Engineer: The target is a nonstructural protein, or possibly one domain of it, with this sequence: MTPPTATQLAEEVKRLAAEYPDKQAACQYFESDTGEPCCIVGHALAKFGYTYADAAKRQWNTGVDVGELFHKGVIALGDGESYDLLDGLREVQSAQDDGLPWGEAVKALSE

The starting binder is an antibody Fv, numbered sequentially along each chain: VH: QITLKESGPTLVKPTQTLTLTCTFSGFLSPTLPPNISWIRQPPGKALEWLASIYRNDKKYYNPSLKSRLTVTKDTSKNQVVLTMTNMDPVDTATYYCARLRTLHFAYWGQGTLVTVSS VL: DIQMTQSPSSLSTSVGDRVTITCRASQDISYSLAWYQQKPGKAPKLLIYDAFYFRSGVASRFSGSGSGTDFTFTISSLQPEDVATYFCQQNYNGLSTFGQGTKLEIK

A model of the two together, with the target as the first chain:
């Protein structure tokens, strides 16, 4: 499986936030009980083929922010992409974890 | 885009309490205010982190100064306030507020020099 | 409390030279390290974060490396405008600490 680029992930995060702007999900990437994606980044990773089993086996389902996902090879930077985009995704994750709905949390990409 | 500005007295006497205000603007939403930290720098010396206040009101203090520091926020005014008690001449420094992005300080105010002397 | 030990404390070298500054953390902080440049009378400017990555607009001659406890900042070819004090910083556990700084001068 080829890791999604930061741009691919950011576009899916924007799409999810537009579709479900009131959703709140201060949670891990995948629910351990059901295997379903939970947080906005978890849902985006699931679109690109990641599962709970992948996250558990590679030990990134909890306690790992977007920057560490990049270091683990779960997310890639495409040609000409700035790491600032990954930092923006990490800020979305932080805002969501603070309890903000997806429509508000996604605004952190613009900072 | 986000801007930060420190305000408060530039001269305080020993034993007085220092109160500094960080006013911030340029963020996109009232529901996504920045996480703010206070950092000081004595003339010619290293940076020293003092305190952080997060948008969810979680607060962290430099352990060596914790008994002297209080940080609060007023979201309606886009302000964070630092209070430091029992000022001493060794506390003479430039005081900065800065935006904390998850793990680093992306934006800094210009700083304000506070001199503590009789 | 995580201590950051930065070295050297000062460095004097020539335009065009390679500059290397190190920071050591007292415990594992993964990649959670930033490098700042500070010119006299100015606030610090973020150059590199997460040990490796350029803030947008930072010159390509600046780079960072390392993880865990040992981190390195490099200027590949020193320019006159790089005269400044450089600091490392961590915020791994919410209790930020800075290195002591490295004053960089041109001979």
């Amino acid at each position: 499986m080829t890791p999604p680029t930061a741009t691919q992930l950011a576009e899916e995060v924007k799409r999810l936030a537009a579709e479900y702007p009131d959703k709140q999900a201060a949670c891990q990437y995948f629910e351990s009980d059901t295997g379903e994606p939970c947080c906005i980044v978890g849902h985006a990773l699931a679109k690109f083929g990641y599962t709970y089993a992948d996250a558990a086996k590679r030990q990134w389902n909890t306690g790992v922010d977007v920057g560490e996902l990049f270091h683990k090879g779960v997310i890639a930077l495409g040609d000409g992409e700035s790491y600032d985009l990954l930092d923006g995704l990490r800020e979305v994750q932080s805002a969501q974890d603070d309890g903000l709905p997806w429509g508000e949390a996604v605004k952190a990409l613009s900072e | 885009q986000i801007t930060l500005k420190e305000s408060g007295p530039t001269l305080v006497k020993p034993t007085q309490t220092l109160t500094l205000t960080c006013t911030f603007s340029g963020f996109l939403s009232p529901t996504l205010p920045p996480n703010i930290s206070w950092i000081r720098q004595p003339p010619g010396k290293a940076l020293e982190w003092l305190a952080s206040i997060y948008r969810n009101d979680k607060k962290y203090y430099n352990p060596s100064l914790k008994s002297r520091l209080t940080v609060t926020k007023d979201t309606s005014k886009n302000q964070v306030v630092l209070t430091m008690t029992n000022m001493d001449p060794v506390d003479t420094a430039t005081y900065y507020c800065a935006r904390l992005r998850t793990l680093h300080f992306a934006y800094w105010g210009q700083g304000t020099l506070v001199t503590v002397s009789s | 409390d995580i201590q950051m030990t930065q070295s050297p404390s000062s460095l004097s070298t020539s335009v065009g030279d390679r500059v290397t500054i190190t920071c050591r953390a007292s415990q594992d902080i993964s990649y959670s390290l930033a490098w700042y440049q500070q010119k006299p009378g100015k606030a610090p400017k973020l150059l590199i974060y997460d040990a490796f990555y350029f803030r947008s607009g930072v010159a390509s001659r600046f780079s960072g490396s390392g993880s865990g406890t040992d981190f390195t900042f490099t200027i590949s070819s020193l320019q006159p405008e790089d005269v400044a004090t450089y600091f490392c910083q961590q915020n791994y556990n919410g209790l930020s600490t800075f290195g002591q700084g490295t004053k960089l001068e041109i001979k």

What is the site like?

Analyst: It is mostly helical and rich in acidic residues, including the target's E68, D84, D87, E91, D98, E104 and E111. It also offers the basic R90 and the rings of F70, H71 and Y83. All structures and binding effects here are computed, so they are plausible estimates rather than measurements.

Engineer: Take heavy-chain L to N at position 28 with R to I at position 99. Is binding diminished in this candidate?

Analyst: No, predicted binding is undiminished relative to the parent sequence, meaning the best design so far. Position 28 leaves the target's K107 and S110 and only grazes E111, while position 99 loses its salt bridges to E91 and E111. A new bridge from heavy-chain R55 to target E91 may compensate. Neither mutation is kept.

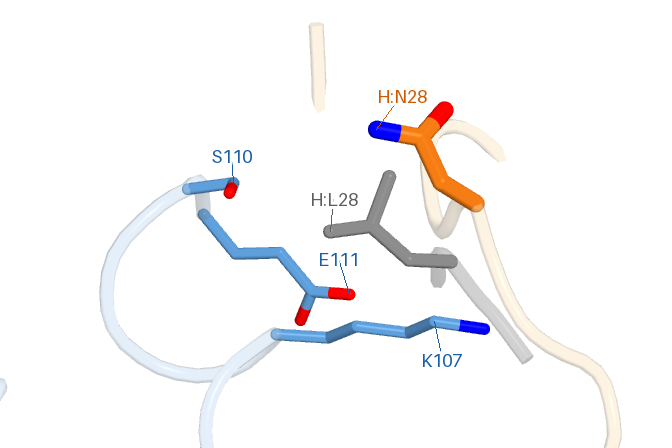
Heavy-chain L to N at position 28, with the old side chain gray, the new one orange, and target K107, S110 and E111 blue. Dashes in these pictures mark polar contacts in a single prediction; the text goes by what most predictions agree on, which may be fewer bonds.

Engineer: Judge light-chain Y to A at position 53: does binding drop?

Analyst: No, it is predicted to climb. The tyrosine lies against target F70, H71 and Y83, whereas alanine reaches only Y83. However, neighbouring light-chain F52 gains contact with F70 and Y83, so removing one ring may let another settle in. This becomes the parent sequence.

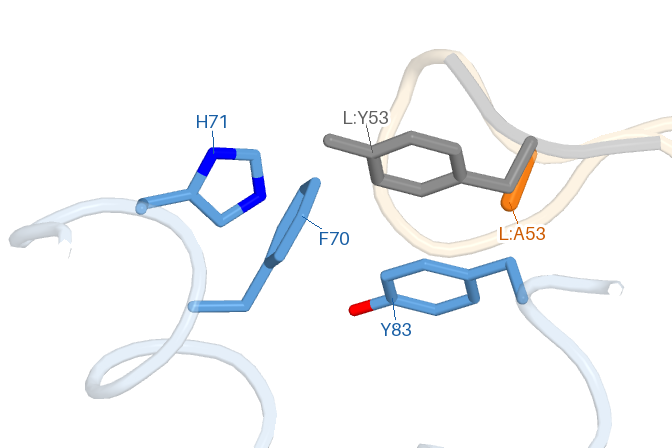
Light-chain Y to A at position 53, with target F70, H71 and Y83.

Engineer: Describe the change in predicted affinity from heavy-chain T to L at position 31.

Analyst: Predicted affinity holds steady. Leucine still rests against target E104 but lacks threonine's hydrogen bond to it, suggesting that this bond adds little. Threonine stays.

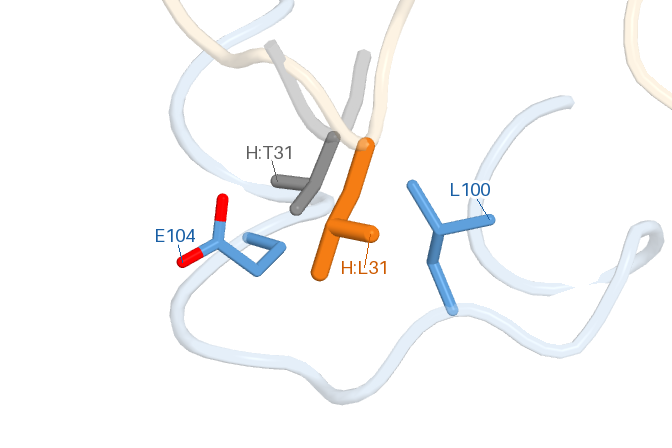
Heavy-chain T to L at position 31, with target L100 and E104.

Engineer: How is the thermodynamic favourability of binding affected by light-chain F to A at position 52?

Analyst: It is computed to be about the same. Alanine gives up the ring's contacts with target F70, H71 and Y83, while heavy-chain R55 gains packing against target D98. The contacts do not explain this tolerance, which casts doubt on F52 as the reason alanine helps next door. The mutation is not kept.

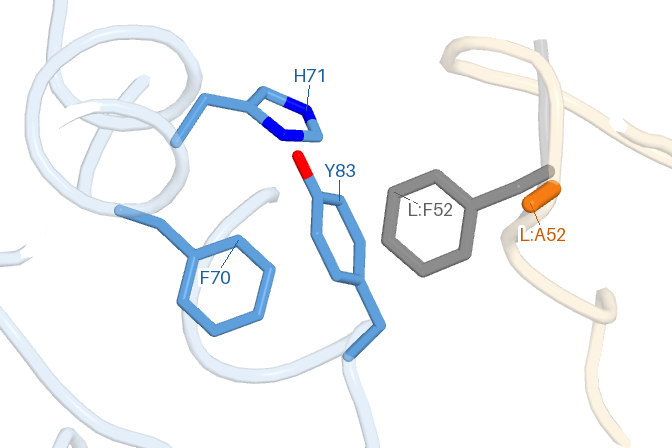
Light-chain F to A at position 52, with target F70, H71 and Y83.

Engineer: Identify the impact of light-chain Y to V at position 49 on binding strength.

Analyst: Predicted binding strength decreases sharply. This framework tyrosine sits against target Y83 and D87 and hydrogen-bonds to D84. Valine, shorter and without a hydroxyl, retains only Y83, and light-chain F52 loses touch with that residue. Light-chain R55 gains a salt bridge to target D84, and heavy-chain R101 gains packing against target D87, but these apparently fall short. Tyrosine stays.

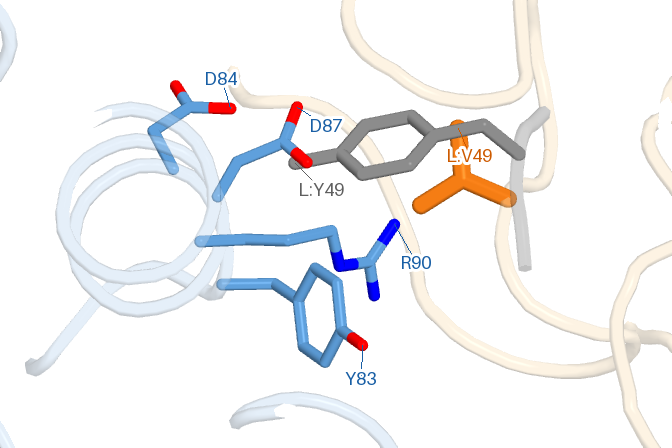
Light-chain Y to V at position 49, with target Y83, D84, D87 and R90.

Engineer: Is binding diminished by heavy-chain L to F at position 28?

Analyst: No, it is expected to be undiminished. Leucine touches target S110, while phenylalanine finds no stable partner, and light-chain S30 gains a hydrogen bond to target E68. The leucine contact seems dispensable, but the parent sequence stands.

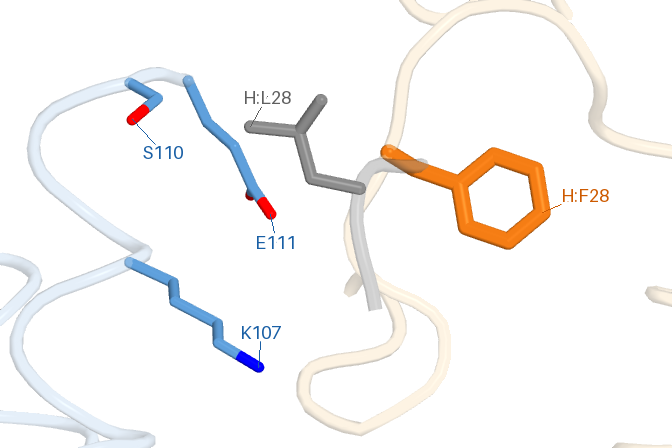
Heavy-chain L to F at position 28, with target K107, S110 and E111.

Engineer: Judge heavy-chain R to P at position 101: does binding drop?

Analyst: Yes, predicted binding drops steeply. The arginine, in CDR-H3, forms a salt bridge with target D87 and leans on E91. Proline removes the charge and may distort the loop, but this candidate cannot be placed reliably on the target, so its contacts are unknown. Arginine stays.

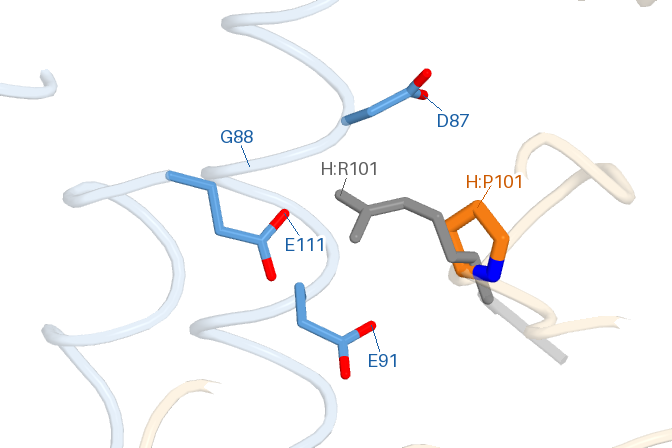
Heavy-chain R to P at position 101, with target D87, G88, E91 and E111.

Engineer: Describe the change in predicted affinity from heavy-chain L to T at position 103.

Analyst: Predicted affinity rises. Both residues merely brush target R90, so the contacts offer no explanation. A smaller, more polar side chain might suit the loop's shape or exposure to water. The mutation is carried forward.

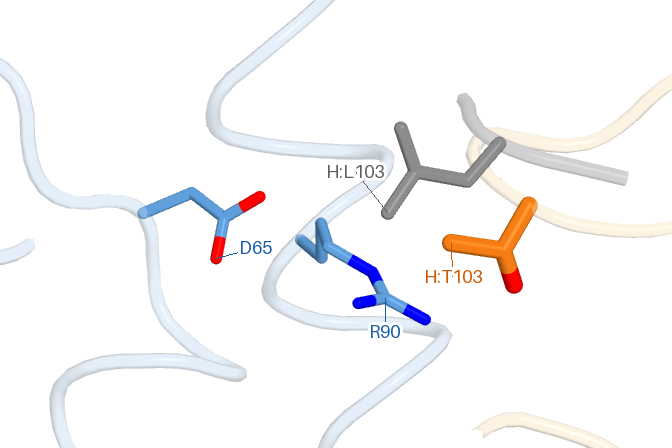
Heavy-chain L to T at position 103, with target D65 and R90.

Engineer: How does heavy-chain R to H at position 101 affect the favourability of binding?

Analyst: It goes down in the prediction. In this parent sequence, arginine forms salt bridges to target D87 and E111. Histidine preserves the contact with E91 and hydrogen-bonds to D87, but it is shorter and mostly uncharged, probably a poorer match for these acids. Light-chain Y31 gains hydrogen bonds to target D65 and the E68 backbone without making up the difference. The candidate is set aside.

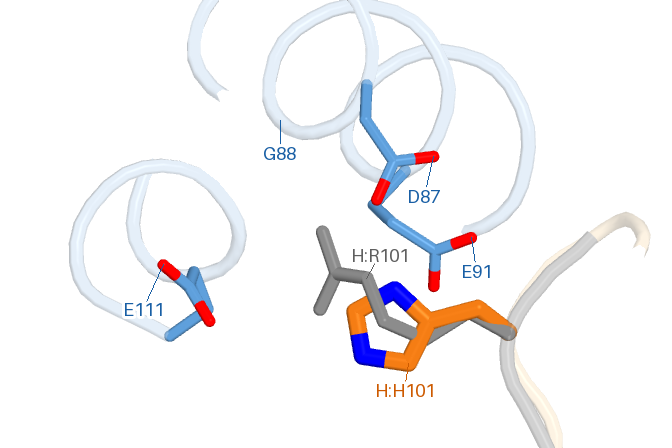
Heavy-chain R to H at position 101, with target D87, G88, E91 and E111.

Engineer: Identify the impact of light-chain Y to R at position 31 together with F to L at position 54.

Analyst: Modelled binding strength increases. Arginine keeps tyrosine's contact with target H71 and adds a salt bridge to E68. Position 54 goes from grazing target D84 to having no lasting contact. The new charge pair is a plausible cause, though neither mutation is seen alone. Both enter the parent sequence.

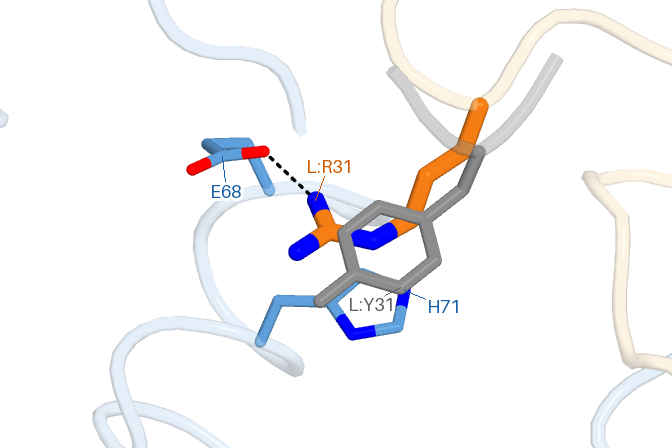
Light-chain Y to R at position 31, with target E68 and H71.

Engineer: Is binding diminished with light-chain R to G at position 31 and D to G at position 50?

Analyst: Yes, predicted binding is greatly diminished. Position 31 loses target E68 and H71. Position 50 loses its salt bridge to target R90, along with its hydrogen bond and packing with Y83. Light-chain Y49 picks up a hydrogen bond to the target's Y83 backbone, but neither glycine holds a contact, and both may loosen their loops. Their effects cannot be separated, and neither is kept.

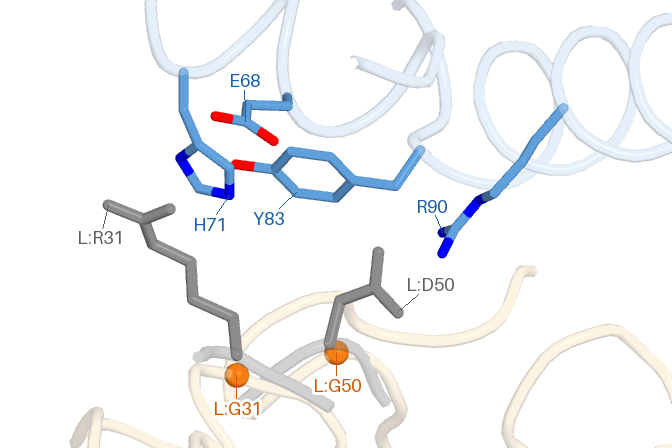
Light-chain D to G at position 50 and R to G at position 31, with target E68, H71, Y83 and R90.

Engineer: Judge heavy-chain R to N at position 55 with T to Q at position 103: does binding drop?

Analyst: Yes, it is predicted to drop. Arginine's salt bridge to target D98 gives way to a glancing contact from the neutral asparagine, and position 103 loses its faint touch on target R90. The lost charge may matter, but position 103 has already shifted the prediction with hardly any contact, so either could be responsible. The parent sequence stands.

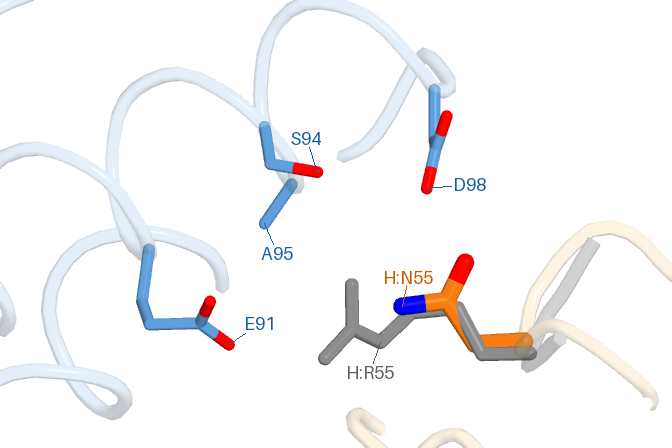
Heavy-chain R to N at position 55, with target E91, S94, A95 and D98.

Engineer: Describe the change in predicted affinity from heavy-chain T to V at position 102.

Analyst: Predicted affinity holds steady. Valine has much the same shape as threonine, keeping the contact with target R90 and the backbone hydrogen bond to E91. Only the hydroxyl's bond to E91 goes, apparently at little cost. Threonine stays.

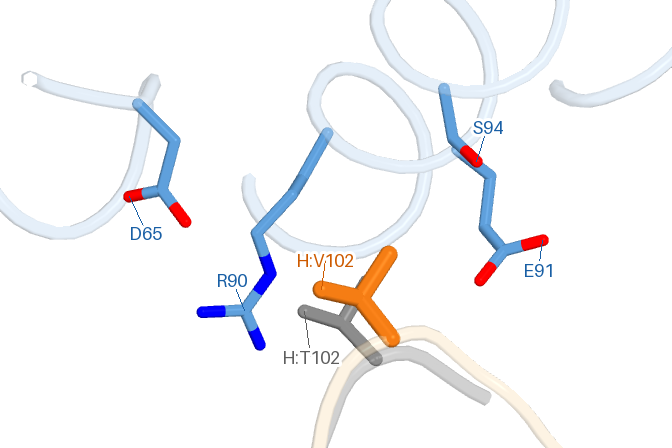
Heavy-chain T to V at position 102, with target D65, R90, E91 and S94.

Engineer: How is the favourability of binding affected by heavy-chain R to T at position 101?

Analyst: Computed favourability goes down a long way. Threonine scarcely reaches target D87 and E91, and the salt bridges to D87 and E111 vanish. Heavy-chain I2 and F27 also part from target E111, and heavy-chain T102 loses a hydrogen bond to target E91, although heavy-chain H104 gains one to target D87. Both length and charge seem to matter, and arginine stays.

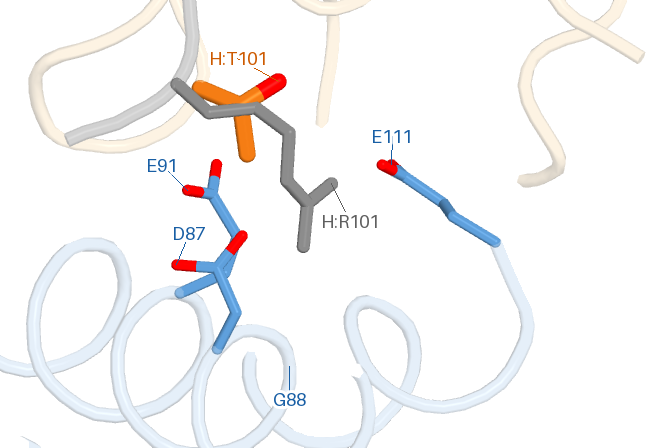
Heavy-chain R to T at position 101, with target D87, G88, E91 and E111.

Engineer: Identify the impact of heavy-chain T to E at position 102 with light-chain F to L at position 52.

Analyst: Predicted binding strength is essentially unaffected. Glutamate stays against target R90 but loses the hydrogen bonds to E91 and sits near the similarly charged D65. Leucine keeps target H71 while losing F70 and Y83. A hydrogen bond from heavy-chain H104 to target D87 appears, though that hardly explains so much tolerance. Neither mutation is kept.

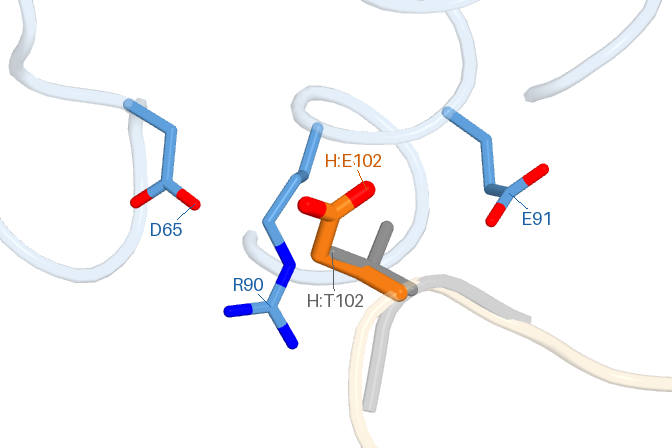
Heavy-chain T to E at position 102, with target D65, R90 and E91.

Engineer: Is binding diminished with heavy-chain T to G at position 102 and light-chain S to V at position 56?

Analyst: Yes, it is diminished in the prediction. Glycine only skims target E91, losing the hydrogen bonds there and the R90 contact that threonine, valine and glutamate all provide. At position 56, valine rests against target D84 and keeps the backbone bond to it, but lacks serine's side-chain bonds to S82 and D84. Either mutation could be the cause, and both are left out.

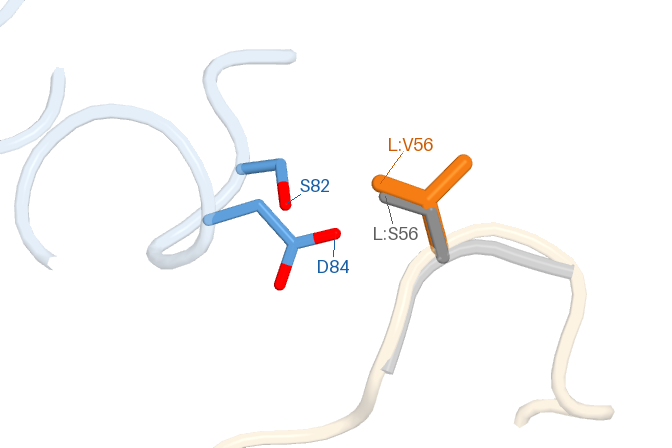
Light-chain S to V at position 56, with target S82 and D84.

Engineer: Judge light-chain Y to H at position 49: does binding drop?

Analyst: Yes, modelled binding drops. Histidine keeps contact with target D87 but loses Y83 and the hydrogen bonds to D84. Light-chain D50 also loses its hydrogen bond to target Y83 and ends up near the negative D87. As with valine, the smaller side chain seems unable to span this patch, so tyrosine stays.

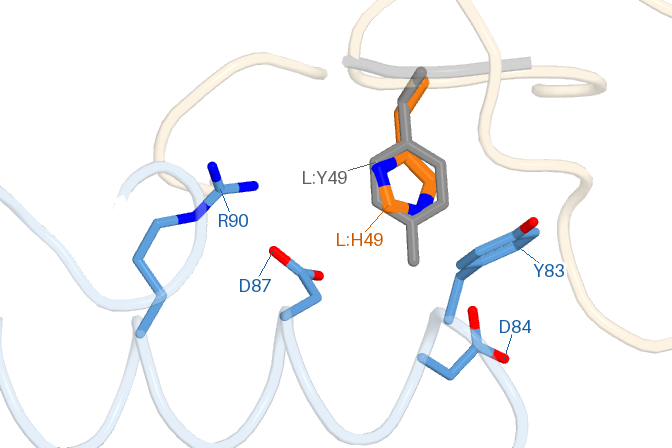
Light-chain Y to H at position 49, with target Y83, D84, D87 and R90.

Engineer: Which candidate ranks highest overall?

Analyst: The one with heavy-chain L to T at position 103 and light-chain Y to R at position 31, Y to A at position 53 and F to L at position 54. It is predicted to bind far better than the start, with a confidently modelled interface. Its sequence is: VH: QITLKESGPTLVKPTQTLTLTCTFSGFLSPTLPPNISWIRQPPGKALEWLASIYRNDKKYYNPSLKSRLTVTKDTSKNQVVLTMTNMDPVDTATYYCARLRTTHFAYWGQGTLVTVSS VL: DIQMTQSPSSLSTSVGDRVTITCRASQDISRSLAWYQQKPGKAPKLLIYDAFALRSGVASRFSGSGSGTDFTFTISSLQPEDVATYFCQQNYNGLSTFGQGTKLEIK

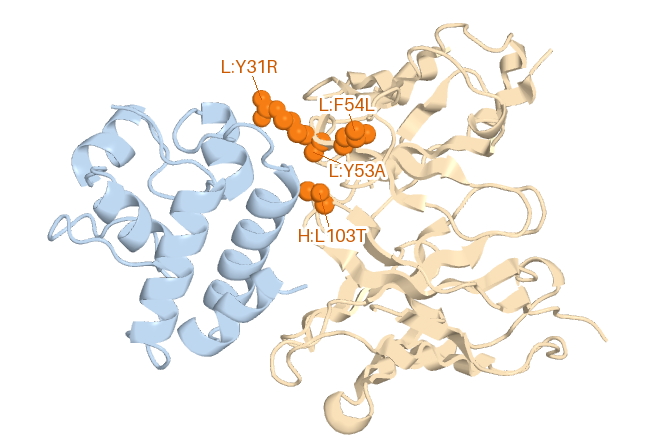
The whole final complex, with the target pale blue, the binder pale orange and the side chains that differ from the start as orange spheres.

Engineer: What does this target want from a binder?

Analyst: The predictions favour long, positive side chains facing its acids, most clearly heavy-chain R101 at target D87 and E111. They also favour light-chain Y49, whose ring and hydroxyl span target Y83, D84 and D87. Paired mutations give less direct support to light-chain R31 at target E68, light-chain D50 at target R90, light-chain S56 at target S82 and D84, and heavy-chain R55 at target D98.

Smaller residues are favoured at light-chain position 53, alanine over tyrosine, and at heavy-chain position 103, threonine over leucine. Heavy-chain positions 28, 31 and 102 and light-chain position 52 look tolerant, and even the salt bridges of heavy-chain R99 seem replaceable. The predictions argue against shortening or neutralising heavy-chain R101, shrinking light-chain Y49 and, more tentatively, cutting contacting side chains back to glycine.